Mutating a minibinder against an ArsR-type helix-turn-helix protein

The target was an HTH ArsR-type domain-containing protein from Actinomycetes. Its binding site combined an N-terminal region bearing arginines and nonpolar patches, a largely polar helix from the middle of the chain, and a C-terminal tail rich in acidic residues, proline and leucine.

Target sequence: MPDSVSPSPHQLRALAHPARLRMLGLLRAHGPQTASSLAQQLGLNTGATSYHLRQLAQHGFIEDDPGRGNGRERWWRAKHTSTTVDAEEVSTPQERDQVEAYLQTVVTIYQQQLQRAVEERPLLPAPWRRASTFSDFHHRLTPEHAEQLTAKLEEWLSGLPEDDDPSAARFVVQISAFPYPGAVPPRDDLPEDDLPEDN

The starting binder had 78 residues, with two helices joined by a loop: MTKEELERKLASLQAQIRETRQQIQDLQMYMLHSNGPEEGTDEEEDERNYAAIRALLRRLARLHKRAWETKQAIKALS

Structure prediction before any mutation:
């Protein structure tokens, strides 16, 4: 059963940390791991990794994997297969701020993955190069049609079957869809910032 | 305002946008590499860093709005 979490604003703050979001992603993609294994994959020391894993567990994203425990080495597993965030269902300014901080972290991780993907592309065998794309599309859409578009894309992608074949690999599709930056007049009701002095 | 004054204002806003973006990126990098390894980094430090990022994101949104408005004002003079 797909098992999804819709995090509270407090939980989203825990995910806004770049290291924690990457650790959660690895646990979801590859199954249970130890702090040592994750530290090696992420280029962090084991102590920093253990701290972040405990924060993820405290906020309900991961749990101890009891099938692997031996008393000396803790194994962690993801509790859910996906995170769903409806940015427009939050009700307070603080909740909205937390969603925006989470999205900033998602973008940071997407940028790092995309850069690595393009650097590694020349190393790929031809079938994987043919399957890979770095494409963008531009259309004039109403907000209603844009929402319909993104909903259909997410529905289609979430329904793809998993291949059970030795030639299969974890294939990543990142979706970012937005009006061209600057094309839409800003809303009037932006929150105040707490920083000193505007001109 | 003259067109030249608006263009200087836009350049200043764009510089502030770049500076604010850099501050967010610096904090994210600091948090990635500094928190947690010795249990000496506490939740209060995390809260301060996270609150700073939220405040900078609010400022960044306001700067973008001002830059957009300045661009429209320049466009109206041409």
């Amino acid at each position: 059963m797909p098992d999804s979490v819709s995090p509270s604003p407090h939980q989203l703050r825990a995910l806004a940390h770049p290291a924690r979001l990457r650790m959660l992603g690895l646990l979801r993609a590859h199954g249970p791991q130890t702090a040592s294994s994750l530290a090696q994959q992420l280029g962090l020391n084991t102590g920093a990794t253990s701290y972040h894993l405990r924060q993820l567990a405290q906020h309900g994203f991961i749990e101890d994997d009891p099938g692997r425990g031996n008393g000396r080495e803790r194994w962690w597993r993801a509790k859910h297969t996906s995170t769903t965030v409806d940015a427009e269902e939050v009700s307070t300014p603080q909740e909205r701020d937390q969603v925006e901080a989470y999205l900033q972290t998602v973008v940071t991780i997407y940028q790092q993955q995309l850069q690595r993907a393009v650097e590694e592309r020349p190393l790929l065998p031809a079938p994987w190069r043919r399957a890979s794309t770095f494409s963008d599309f531009h259309h004039r859409l109403t907000p209603e049609h844009a929402e319909q578009l993104t909903a259909k894309l997410e529905e289609w992608l979430s329904g793809l079957p998993e291949d059970d074949d030795p030639s299969a690999a974890r294939f990543v599709v990142q979706i970012s869809a937005f009006p061209y930056p600057g094309a839409v007049p800003p809303r009037d009701d932006l929150p105040e910032d707490d920083l000193p002095e505007d001109n | 305002m003259t067109k030249e004054e608006l263009e200087r204002k836009l350049a200043s806003l764009q510089a502030q946008i770049r500076e604010t973006r850099q501050q967010i990126q610096d904090l994210q990098m600091y948090m990635l590499h500094s928190n947690g390894p010795e249990e000496g980094t506490d939740e209060e430090e995390d809260e301060r860093n996270y609150a700073a990022i939220r405040a900078l994101l609010r400022r960044l949104a306001r700067l973008h709005k001002r830059a957009w408005e300045t661009k429209q004002a320049i466009k109206a003079l041409s």

All structures were computed, and every outcome reflects a prediction about the interface rather than a measurement. Each mutant was built on and compared with the baseline, meaning the best design up to that point.

1. E47D was predicted to be harmless. Glu47, on the binder's second helix, formed a salt bridge with target Arg13, and the shorter aspartate preserved it. Either acid apparently had enough reach, and the starting design remained the baseline.

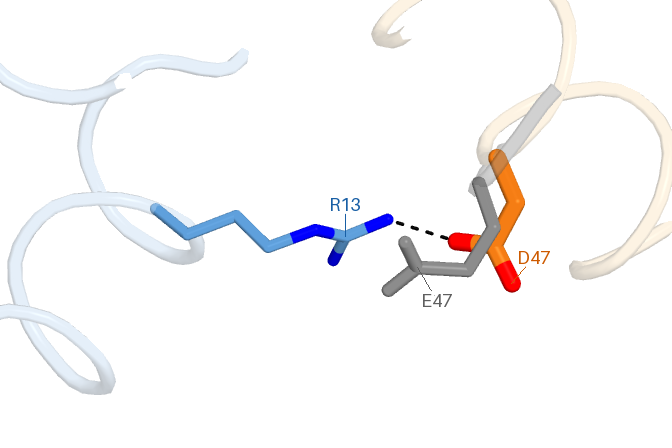
E47D beside target Arg13, with the old side chain in gray, the new one in orange and the target in blue. Only one of the repeated predictions is pictured each time, with dashes for its possible hydrogen bonds; the description keeps to bonds found in a majority of the models.

2. R54N had a neutral predicted effect and was not kept. Arg54, on the second helix, lay against target Asp97 and Gln98, whereas asparagine touched only Asp97. The arginine had formed no salt bridge there, which may explain why its charge was dispensable.

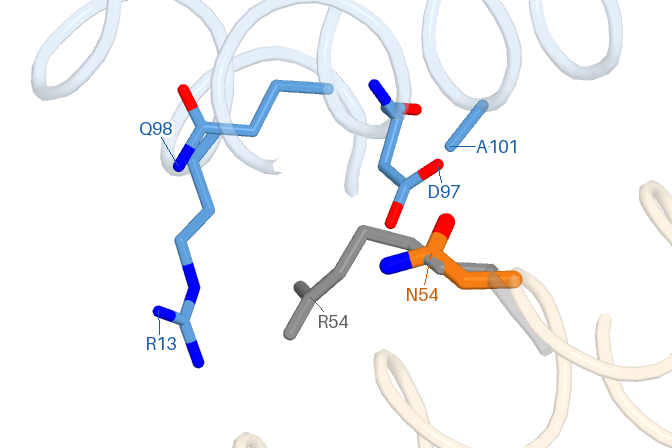
R54N with target Arg13, Asp97, Gln98 and Ala101.

3. For R59N, the prediction was again a harmless change, leaving the baseline in place. This second-helix position gave up a salt bridge to Asp198 and contact with Asp193 in the target's tail, retaining only Leu195. Charge pairs with a potentially mobile tail may have contributed little.

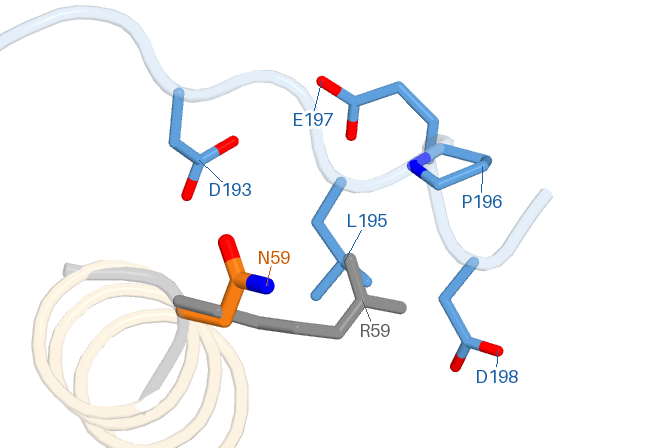
R59N near target Asp193, Leu195 and Asp198.

4. K65H was predicted to be very helpful and became the baseline. Histidine, late in the second helix, rested on target Pro186 and Leu190 just as lysine had, so the local contacts did not explain the gain. Farther away, binder Gln28, Met29 and Asn35 gained packing against target Thr108, Gln112 and Leu44, respectively, while binder Tyr50, Arg59 and Trp68 lost interactions. The modelled binder may have settled differently as a whole.

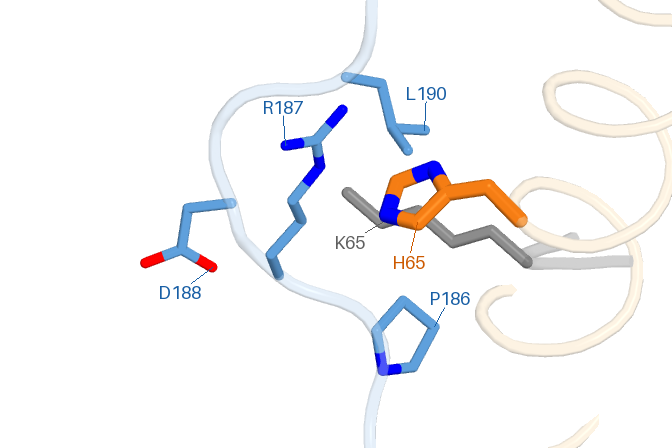
K65H with target Pro186, Arg187, Asp188 and Leu190.

5. Q28A+H33N+S34V+L57I was predicted to be severely harmful and was dropped. In the baseline, Gln28 on the first helix hydrogen-bonded to target Thr105 and Thr108, and Leu57 on the second sat against target Ala101 and Gln104. Binder His33 and Ser34 only grazed the surface near target Leu44. The mutant could not be placed reliably on the target, so its contacts were unknown. Alanine cannot make glutamine's side-chain hydrogen bonds, a plausible cause, but no mutation was isolated.

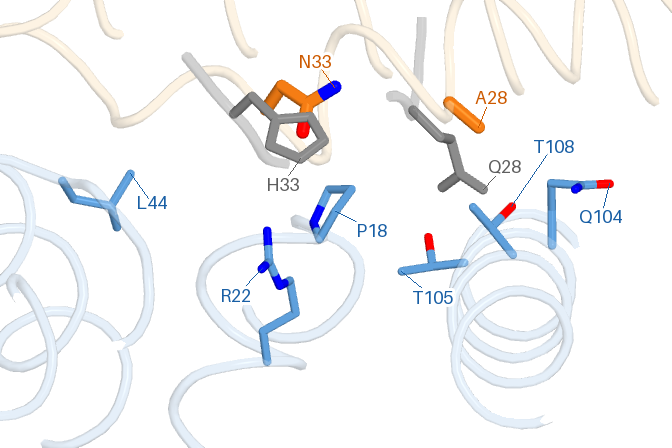
Q28A and H33N with target residues including Leu44, Thr105 and Thr108.

6. R62Q came out as helpful in the prediction and was carried forward. On the second helix, glutamine kept arginine's packing against target Asp193 and Leu195 and added a hydrogen bond to Asp194. Nearby, binder Leu63 reached target Leu195, while binder Arg66 gained a salt bridge to Asp193 and a hydrogen bond to the Leu195 backbone. Removing one arginine may have let the tail engage its neighbors.

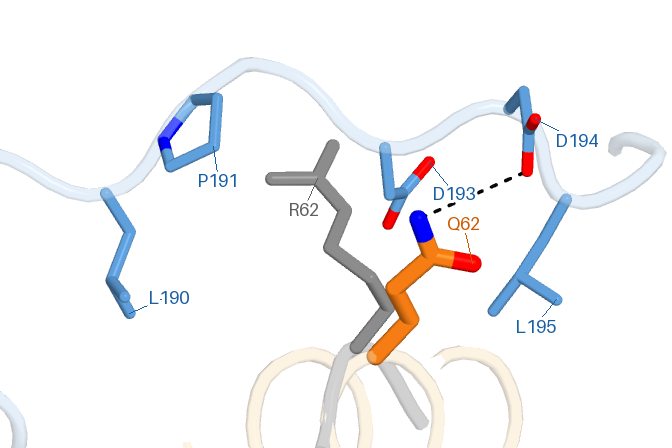
R62Q near target Asp193, Asp194 and Leu195.

7. D42F+I53L+R54V+H65K was predicted to be helpful, and all four second-helix mutations entered the baseline. Asp42 had touched only target Tyr51, but phenylalanine also covered Gly47 and Ala48, small residues that leave room for a ring. Leu53 packed against target Ala101, which isoleucine had merely brushed. Val54 retained contact with target Asp97, and the restored Lys65 with Pro186 and Leu190. Better nonpolar packing was a reasonable explanation, though no single mutation could be credited. His65 was evidently not required in this combination.

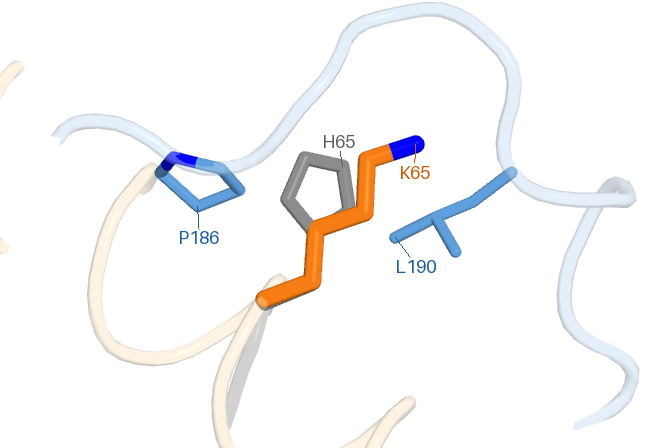
H65K with target Pro186 and Leu190.

8. L53F was harmless by prediction and was not adopted. The ring kept leucine's contact with target Ala101 and extended to Gln104, while binder Tyr50 lost target Ala16. The extra bulk seemed to trade one contact for another.

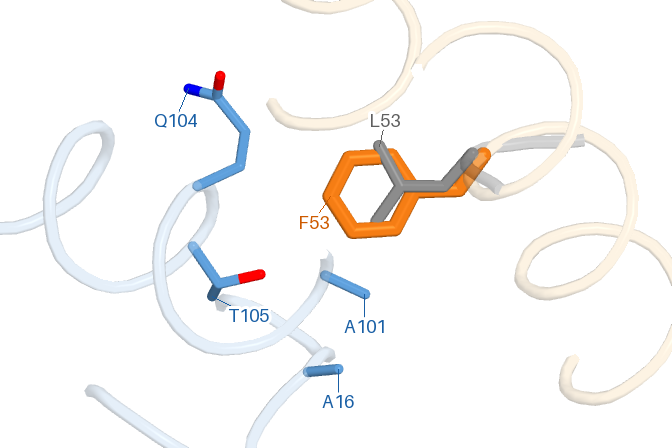
L53F with target Ala16, Ala101, Gln104 and Thr105.

9. R66Y made no appreciable predicted difference, so the baseline stood. Arg66 had paired with target Asp193, lain against Leu195 and hydrogen-bonded to the backbone of Leu195 and Pro196. Tyrosine made no lasting contact at all, suggesting that this elaborate network with the tail was worth less than it looked.

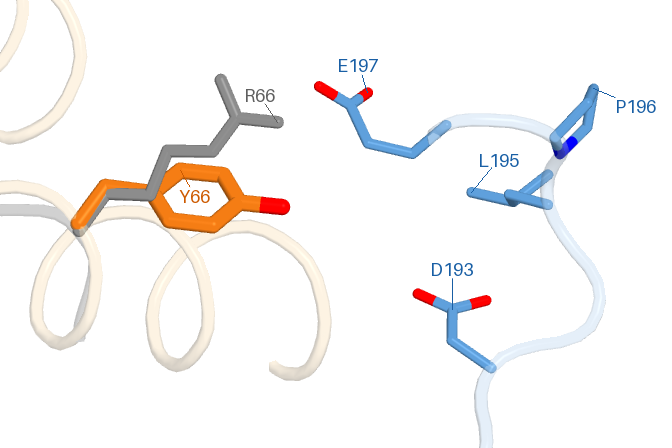
R66Y near target Asp193, Leu195 and Pro196.

10. N35Q+F42L+R59L+Q62A was predicted to be harmless overall and was set aside. In the binder's loop, Gln35 kept asparagine's hold on target Leu44 and the Asn45 backbone, adding hydrogen bonds to Asn45 and the Gly43 backbone. Leu42 still covered target Ala48 and Tyr51 but missed Gly47. Leu59 lost steady contact with the target, and Ala62 kept Leu195 but not Asp193. Gains and losses may have cancelled, or each may have been small.

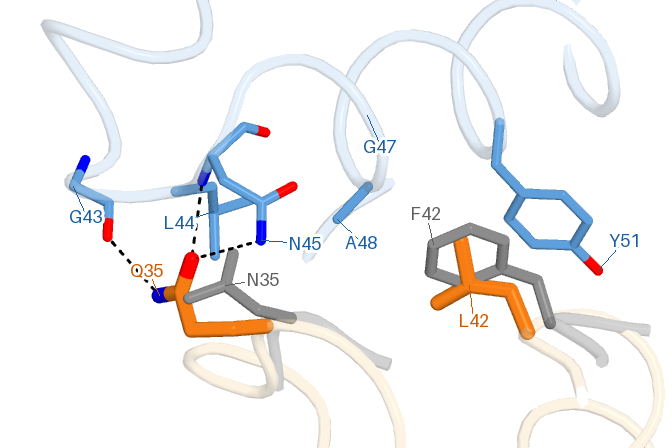
N35Q and F42L with target Gly43, Leu44, Asn45, Gly47, Ala48 and Tyr51.

11. With L13M, the predicted effect was neutral and the baseline was unchanged. Both leucine and methionine at this first-helix position scarcely reached target Asp198, so the swap probably had little interface to alter.

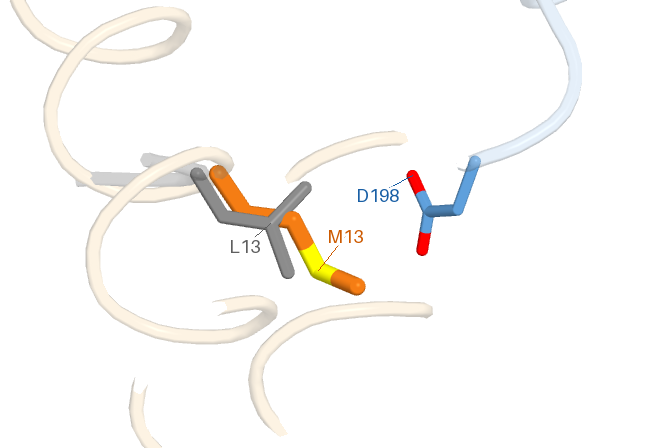
L13M with target Asp198.

12. V54A was predicted to be harmless and was not retained. Alanine still touched target Asp97, while binder Tyr50 gained contact with target Gln98 and Ala101, and binder Arg58 with Asp97. Together with R54N, this suggested that side-chain size mattered little here.

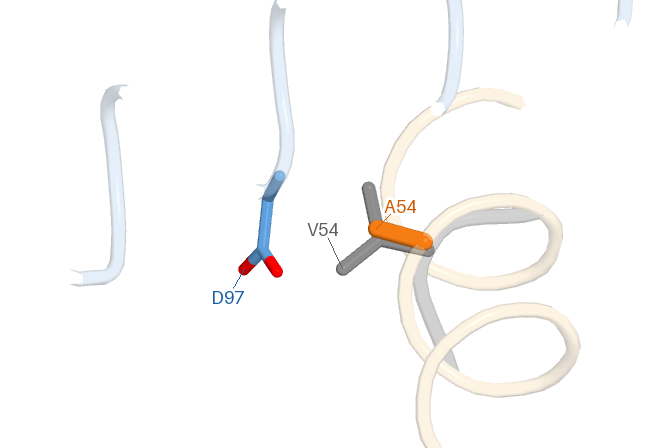
V54A with target Asp97.

13. The prediction for Y50W was neutral, and tyrosine stayed. Tyr50, on the second helix, lay against target Arg13 and Ala16 and hydrogen-bonded to the Gln98 backbone. Tryptophan lost that bond but spread onto Gln98 and Ala101, so its broader ring may have compensated for the missing hydroxyl.

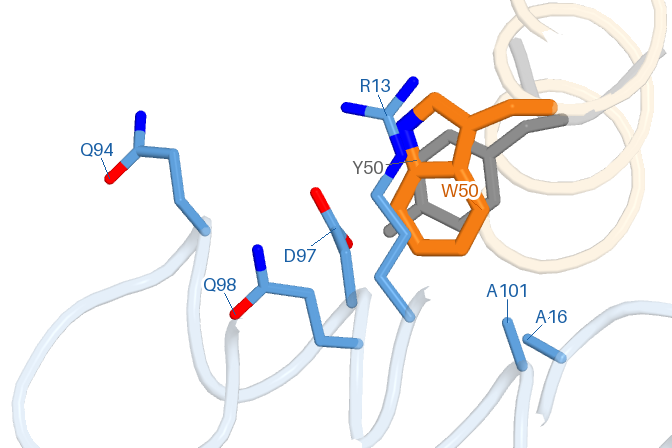
Y50W among target Arg13, Ala16, Gln98 and Ala101.

14. Q62Y was computed to be harmless and did not replace the baseline. Tyrosine kept contact with target Asp193 but lost Leu195, and binder Arg66 lost its links to both. As with R66Y, these tail contacts appeared expendable, which cast doubt on them as the reason R62Q had helped.

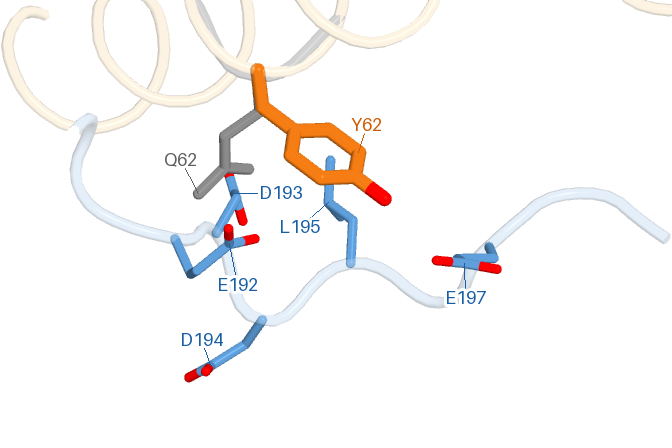
Q62Y near target Asp193, Asp194 and Leu195.

15. D46K was predicted to be very harmful and was rejected. Asp46, early in the second helix, formed a salt bridge with target Arg20 and a hydrogen bond to Tyr51. Lysine still leaned on Tyr51 but made neither bond, and binder Phe42 lost target Gly47. A new hydrogen bond from binder Glu43 to target Tyr51 did not make up the difference. The likely cause was replacing Arg20's acidic partner with a repelling positive charge.

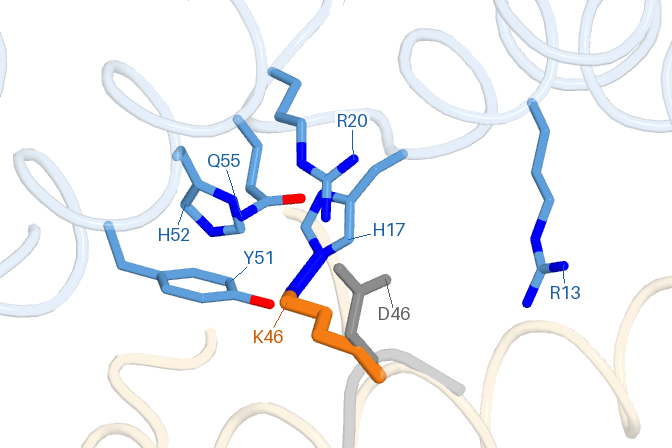
D46K with target residues including Arg13, Arg20 and Tyr51.

16. D46S+L53F+L57I+R58P was predicted to be harmful and was discarded. Ser46 hardly reached target Arg20 and Tyr51, losing aspartate's bonds to them. Pro58 touched target Asp97 without arginine's salt bridge, and proline tends to disrupt a helix. Phe53 added contact with target Gln104 and Ile57 with Glu100, while binder Gln28 lost its packing against Thr108. L53F alone had been neutral, and the changes at 46 and 58 were the likeliest causes, though their effects could not be separated.

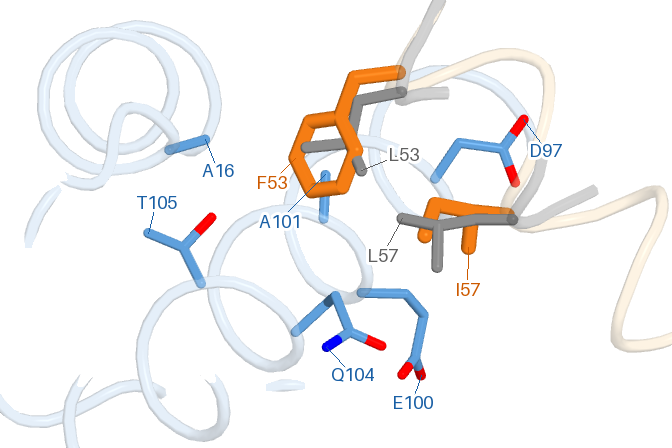
L57I and L53F near target Glu100, Ala101 and Gln104.

The best design overall was mutant 7, which differed from the start by D42F+I53L+R54V+R62Q. It was predicted to be far better than the starting binder, and its interface was modelled with confidence.

Final sequence: MTKEELERKLASLQAQIRETRQQIQDLQMYMLHSNGPEEGTFEEEDERNYAALVALLRRLAQLHKRAWETKQAIKALS

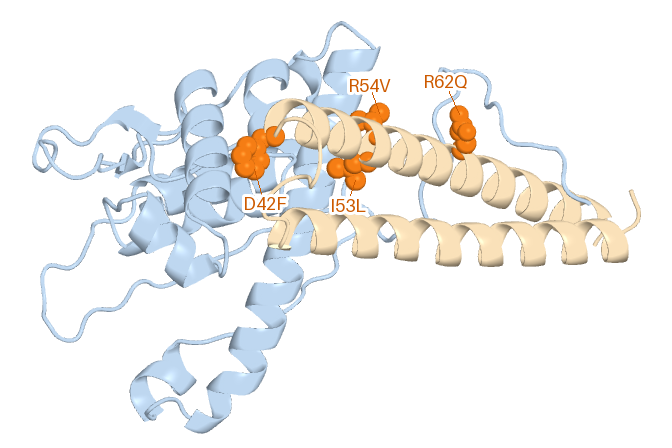
The final complex, with the target in pale blue, the binder in pale orange and side chains that differ from the start as orange spheres.

Against this target, the predictions favored an acid at binder position 46, facing target Arg20 and Tyr51, and accepted either acid at 47, facing Arg13. The best design surrounded these with nonpolar or aromatic side chains: position 42 over target Ala48 and Tyr51, a ring at 50 against Arg13 and Ala16, and leucines at 53 and 57 on Ala101. It also kept Gln28 bonded to target Thr105 and Thr108, and Arg58 paired with Asp97, although support for positions 28, 42, 57 and 58 came only from combined mutations.

Along the target's tail, the predictions preferred neutral glutamine to arginine at binder position 62. Histidine at 65 helped greatly in one background, but the best design did without it. Binder positions 13, 54, 59 and 66 tolerated the substitutions tried. The clearest thing to avoid was a positive charge at 46, followed, less certainly, by removing the acid there, stripping the hydrogen bonds from 28 or placing proline at 58.